Biochemist: The target is acyl carrier protein from Alphaproteobacteria.

Target sequence: MNMDTVSERMSRVMAAKMQVAPDRITSSARLDELGATSIDMVETIMALEDEFKVEIPDAAAEKFHTVGDVEAFLSSRERMKRESSETAPGPNLAR

Starting nanobody, numbered sequentially along the chain: DVQLQASGGGSVQAGGSLRLSCVASQNVASFRLTGWYRQVPGSQRERVALIYRGKPLYAGSVEGRFTISRDNAKNSIYLQMNNLKPEDSAVYYCRAKSSGDYWGQGTQVTVSS

Predicted structure:
């Protein structure tokens, strides 16, 4: 059973790209308080797009202020993908 | 398939300048991200300067000294490196990314004190 949630997958990508400890990546944490510069955020957004196989428009990215904002966006996109795919090939999907 | 060819590296004294070039086999304007990274042996590859959707972004360690630019007519990405320091010594890699993610072969920059 794959227990990796959106939050867990997001946090791993963010920790790697921003070079911060994973335990600092909490829903209320502000992205600027994590030390994310503009160059770090661009890399992080593109890595999240790769991890979740989604496109993050600039208009959406401009509204990201906290980790929770990012998580909400990704959770919404993952929900839409699940609703449009009843059986996914490859990894075992429990839903 | 996109190919990237990096050039322009070399050896210079501290305080000197170099200009790196990266020629792409396809239109560089079509990529969401183009830019330069560098790596010292035994360390992670680090961001130097990127153009993201037409906007240049710099690592703090190079801001004010390095300038990234793009020439769409020549399918080329450049890094003008001024006031070079020994800590700038590395292999510099260019990158172009959209849905695909492409890297150049690297060009060595060596800065002597």

Structural biologist: Every structure and binding outcome here is a computed prediction, with no assay behind it.

Biochemist: The first round is V28I+S30R+K55T. What do those swaps do?

Structural biologist: The binder's Val28 and Ser30 in CDR1 and Lys55 in CDR2 have no lasting contact with the target. Predicted affinity is essentially unchanged. The replacements make no lasting contact either, which probably explains it. The starting sequence remains the working design.

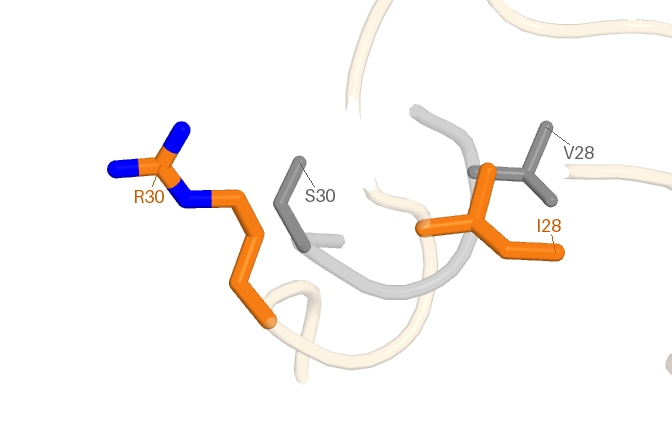
V28I and S30R, with old side chains gray and new ones orange; target residues, blue in close-ups, are too distant to appear. Here and below, any dashes link polar atoms that lie close in one sampled model; a bond that most other predictions lack is treated as absent in the text.

Biochemist: What about R32K+R53K? The binder's Arg32 in CDR1 forms a salt bridge with target Glu49, while Arg53 in CDR2 lies against target Asp58 and pairs with its charge.

Structural biologist: This is expected to help, and both swaps enter the working design. The lysines keep those bridges; Lys32 also rests against target Met46, while Lys53 loses the packing against Asp58. The added nonpolar contact may contribute, but the swaps' effects can't be separated.

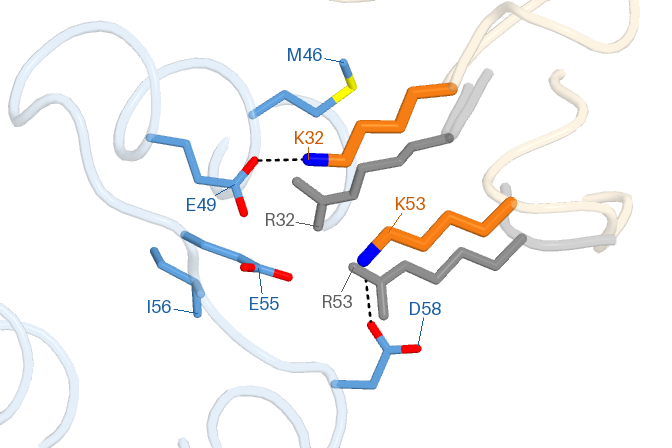
R32K and R53K beside target Met46, Glu49 and Asp58.

Biochemist: Next is Y58L+K97R. Binder Tyr58 in CDR2 grazes target Ile39, and Lys97 in CDR3 lies against target Met46 while bridging to Asp50. What happens?

Structural biologist: Predicted affinity falls, so neither is kept. Leu58 and Arg97 touch the same partners in the same ways, leaving the loss unexplained by contacts.

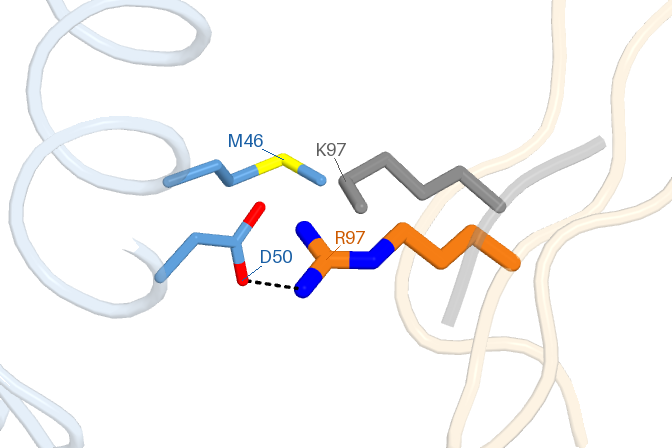
K97R with target Met46 and Asp50.

Biochemist: And L57N+R95L? Binder Leu57 in CDR2 covers target Ser38, Ile39 and Val42, and Arg95 in CDR3 forms a salt bridge with target Glu43.

Structural biologist: The predicted effect is strongly negative, and the pair is dropped. The binder can't be placed reliably, so its new contacts are unknown. Asparagine brings a polar amide to a largely greasy patch, and leucine can't pair with a carboxylate; either could be costly.

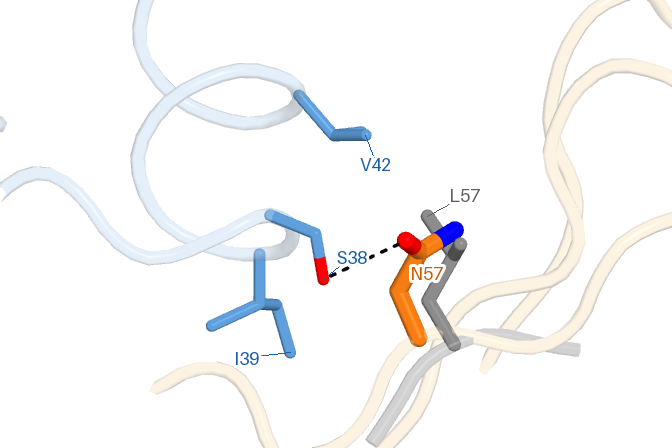
L57N with target Ser38, Ile39 and Val42.

Biochemist: How does L33W+L57H fare? Binder Leu33 in CDR1 rests on target Met46, and binder Leu57 covers that same greasy patch.

Structural biologist: It is expected to hurt, so the working design stands. Trp33 still meets Met46, but binder Tyr52 loses its contact there, and His57 keeps target Ile39 and Val42 while losing Ser38. The bulky tryptophan may displace Tyr52, or histidine may be too polar for its patch.

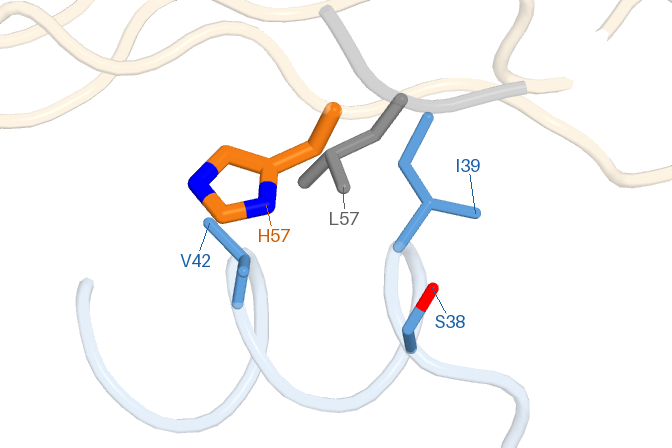
L57H beside target Ser38, Ile39 and Val42.

Biochemist: Then comes L33V+L50T, changing the binder's Leu33 on target Met46 and its CDR2 residue Leu50 on target Ile39. The result?

Structural biologist: Predicted affinity falls sharply, and both leucines stay. No dependable binding arrangement emerges. Valine and threonine are shorter and branch near the backbone, so they may fail to reach the target's hydrophobic side chains.

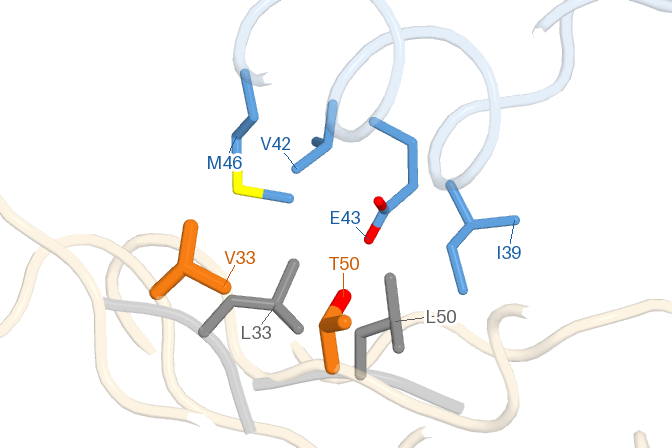
L33V and L50T with target Ile39, Val42, Glu43 and Met46.

Biochemist: What does K53R+K97N do? Binder Lys53 pairs with target Asp58, and binder Lys97 pairs with target Asp50 while lying against Met46.

Structural biologist: The predicted effect is negative, so the lysines remain. Arg53 bridges to both target Glu49 and Asp58 and hydrogen-bonds to the backbone of target Ile56. Asn97 keeps the Met46 contact but loses the Asp50 bridge, which may outweigh those gains.

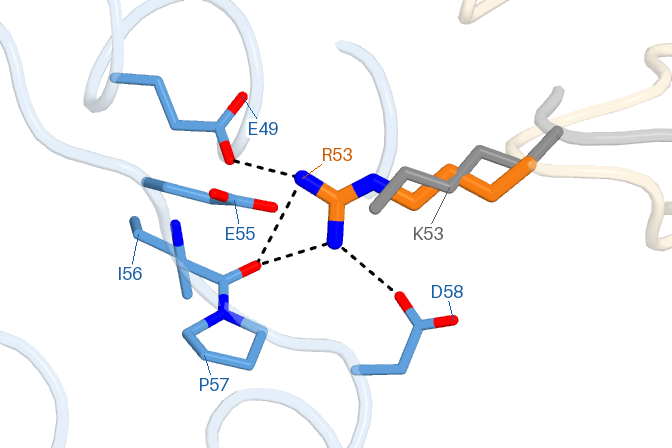
K53R with target Glu49, Ile56 and Asp58.

Biochemist: What of L33R+R95Q, where the old binder residues meet target Met46 and Glu43, respectively?

Structural biologist: That is expected to hurt badly and isn't carried forward. The modelled complex is too uncertain for reading contacts. Plausibly, arginine puts an unwelcome charge against methionine, while neutral glutamine can't replace the salt bridge.

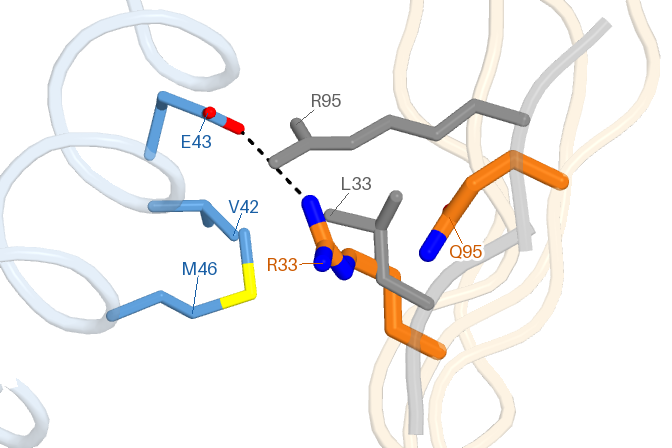
L33R and R95Q beside target Val42, Glu43 and Met46.

Biochemist: The next round is L50M+K97L. Binder Leu50 touches target Ile39, and binder Lys97 meets target Met46 and Asp50. How does it go?

Structural biologist: Predicted affinity falls steeply, and the pair is discarded. Met50 spreads across target Ile39, Val42 and Glu43, while Leu97 retains only Met46. The lost Asp50 bridge is the likelier cause, since leucine offers that carboxylate neither a charge nor a hydrogen bond.

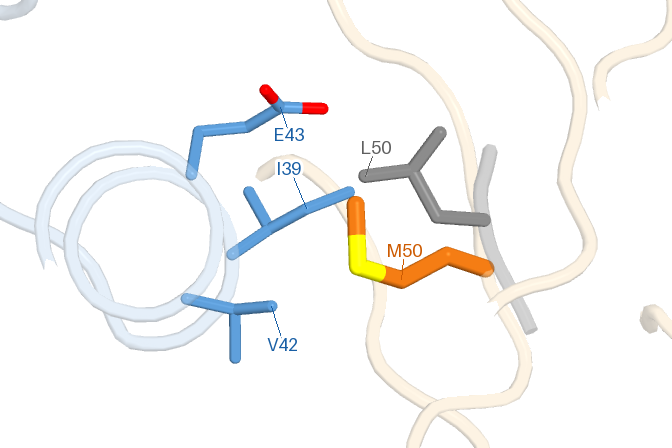
L50M with target Ile39, Val42 and Glu43.

Biochemist: And K32R+Y58F+R95Y? On the binder, Lys32 meets target Met46 and Glu49, Tyr58 brushes target Ile39, and Arg95 pairs with target Glu43.

Structural biologist: The predicted effect is large and negative, leaving the working design as it is. Arg32 and Phe58 reproduce the old contacts, but Tyr95 finds no stable partner, which points to the missing Glu43 bridge. Arg32 reaches Met46 here too, so that contact doesn't require lysine.

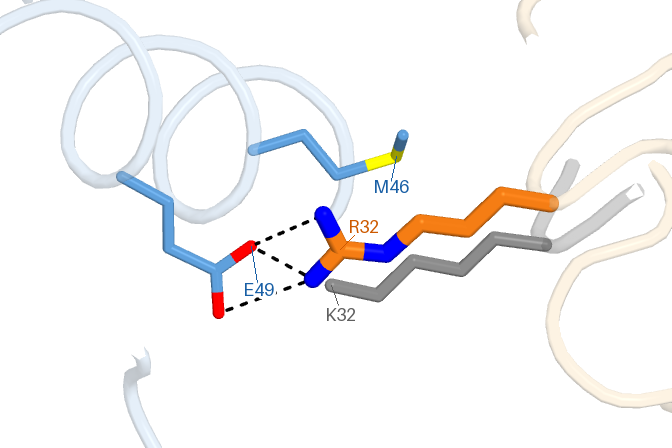
K32R beside target Met46 and Glu49.

Biochemist: What about L33M+L57I? Binder Leu33 sits on target Met46, and binder Leu57 on target Ser38, Ile39 and Val42.

Structural biologist: Predicted affinity rises, and both swaps join the working design. Met33 keeps Met46. Ile57 holds Ser38 and Ile39 but gives up Val42, which binder Leu50 now covers. The binder's framework residue Arg47 loses its bridge to target Glu43, so the contacts don't clearly explain the gain. The hydrophobic side chains may simply fit together more comfortably.

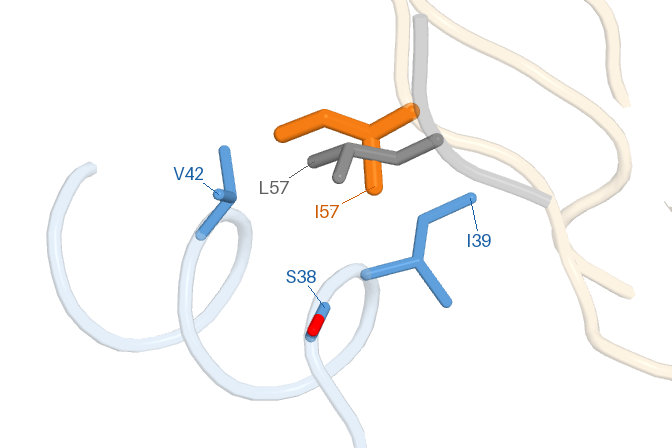
L57I with target Ser38, Ile39 and Val42.

Biochemist: Then I57L+R95I changes binder Ile57, on target Ser38 and Ile39, and binder Arg95, paired with target Glu43. What follows?

Structural biologist: It is expected to hurt greatly, and neither swap stays. Leu57 now touches only target Val42, which binder Leu50 loses, and Ile95 makes no persistent contact. Binder Arg47 regains its bridge to Glu43, but apparently can't stand in for Arg95.

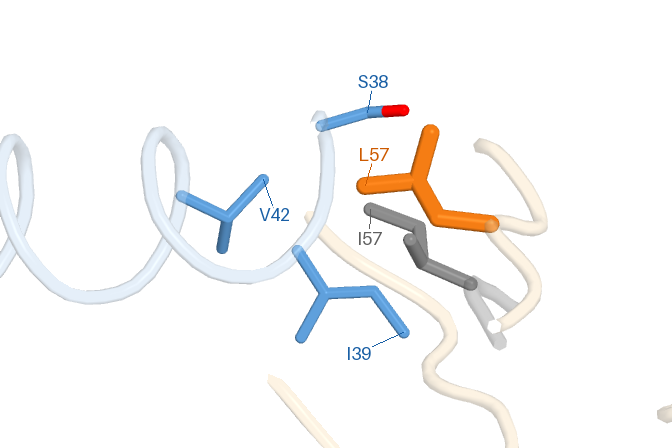
I57L beside target Ser38, Ile39 and Val42.

Biochemist: How about K53Y+A59P+R95Y?

Structural biologist: In the working design's current model, binder Lys53 only skims target Glu49, Glu55, Ile56 and Asp58. Ala59 in CDR2 grazes target Ile39, and Arg95 has its Glu43 bridge. Predicted affinity falls a long way, so all three swaps are set aside. There is no trustworthy placement to inspect. Losing Arg95 is again a likely cause, though the tyrosine at 53 or a backbone stiffened by proline could contribute.

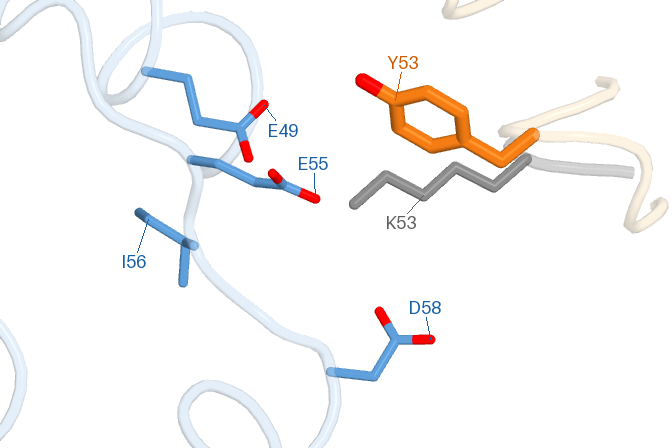
K53Y laid onto the earlier design's pose, with target Glu49, Glu55, Ile56 and Asp58.

Biochemist: Next is Y52L+I57F+R95W. Binder Tyr52 in CDR2 lies across target Val42 and Met46, binder Ile57 covers target Ser38 and Ile39, and binder Arg95 pairs with target Glu43. The outcome?

Structural biologist: The predicted effect is heavily negative, and nothing is kept. The binder's position is unresolved. Tryptophan can't supply arginine's charge, leucine may cover less than the tyrosine ring, and phenylalanine may crowd its patch, but none can be singled out.

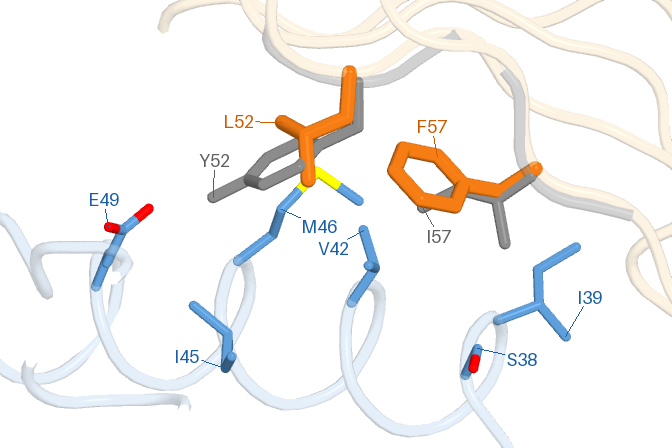
Y52L and I57F laid onto the earlier design's pose, with target Ser38, Ile39, Val42 and Met46.

Biochemist: And Y52I+K53Y, with binder Tyr52 on target Val42 and Met46, and binder Lys53 lightly touching the acidic patch around target Asp58?

Structural biologist: This is expected to hurt severely, so the working design is unchanged. No reliable complex emerges, even with Arg95 in place. That suggests the ring at 52, the positive charge at 53, or both are important.

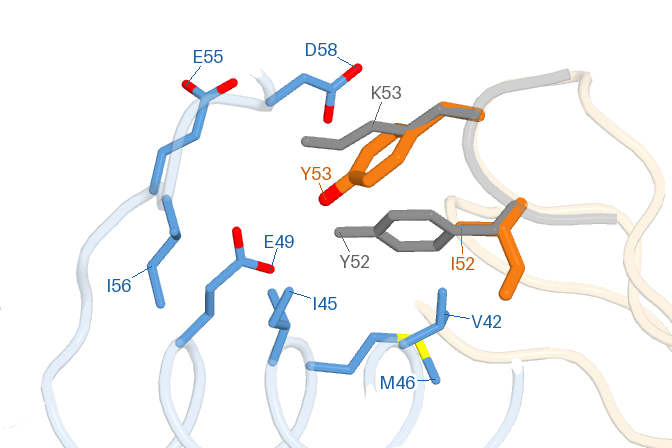
Y52I and K53Y laid onto the earlier design's pose, with target Val42, Met46, Glu49 and Asp58.

Biochemist: What does S30R+L50M+S98D do? Binder Ser30 in CDR1 and Ser98 in CDR3 have no regular target partner, while binder Leu50 touches target Ile39 and Val42.

Structural biologist: The predicted effect is positive, and all three swaps are kept. Arg30 and Asp98 find no regular partner either. Met50 extends its coverage to target Glu43, and binder Lys32 recovers its contact with target Met46. Methionine's longer reach may be the reason, although no round isolates it. This also suggests that K97L drives the loss in L50M+K97L.

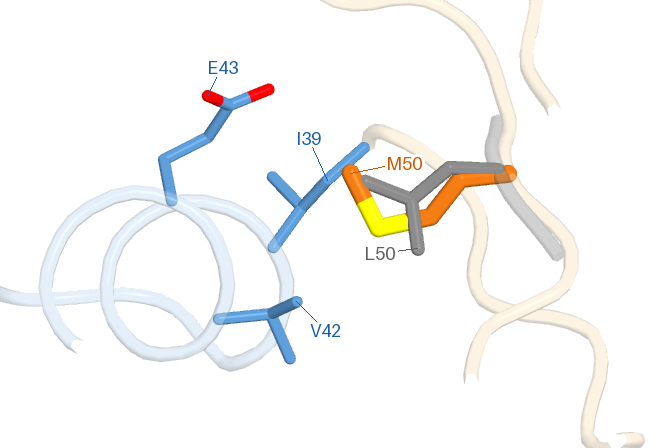
L50M beside target Ile39, Val42 and Glu43.

Biochemist: Which design comes out best overall?

Structural biologist: This working design, which carries S30R+R32K+L33M+L50M+R53K+L57I+S98D. It is predicted to bind far better than the start, and its interface is modelled with confidence.

Final sequence: DVQLQASGGGSVQAGGSLRLSCVASQNVARFKMTGWYRQVPGSQRERVAMIYKGKPIYAGSVEGRFTISRDNAKNSIYLQMNNLKPEDSAVYYCRAKDSGDYWGQGTQVTVSS

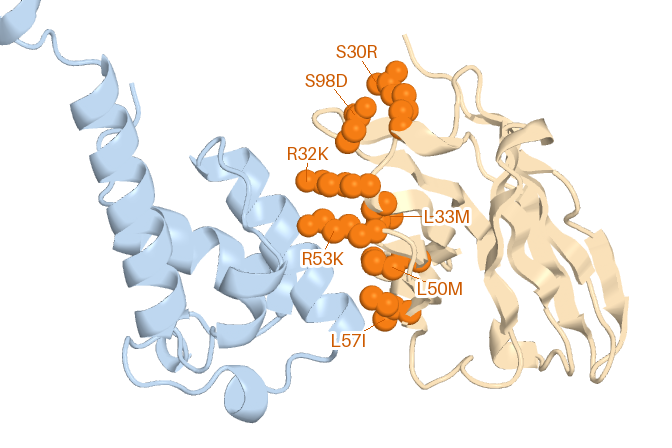
The whole final complex, with the target pale blue, the binder pale orange and side chains that differ from the start as orange spheres.

Biochemist: So what does this target want from a binder?

Structural biologist: The predictions favor hydrophobic cover for the target's helical residues Ile39, Val42 and Met46, together with positive charges for the nearby acidic residues. The binder's Met33, Met50 and Ile57 supply medium-sized nonpolar side chains, and Tyr52 adds a broad ring. Binder Arg95 pairs with target Glu43, Lys97 with Asp50, Lys32 with Glu49 and Lys53 with Asp58. In the binder's framework, Tyr37 hydrogen-bonds to target Glu43, and Arg47 bridges to target Asp40 and Glu43, though no swap tests either.

Above all, the predictions argue against replacing Arg95 or Lys97. Every round that changes Arg95 is expected to hurt greatly, and every round that changes Lys97 is expected to hurt, even with arginine there, although other swaps always come along. With the same caveat, they disfavor short, polar or very bulky side chains at binder positions 33, 50 and 57, and giving up the ring at 52. They favor modest changes of shape that keep each contact's charge or hydrophobic character.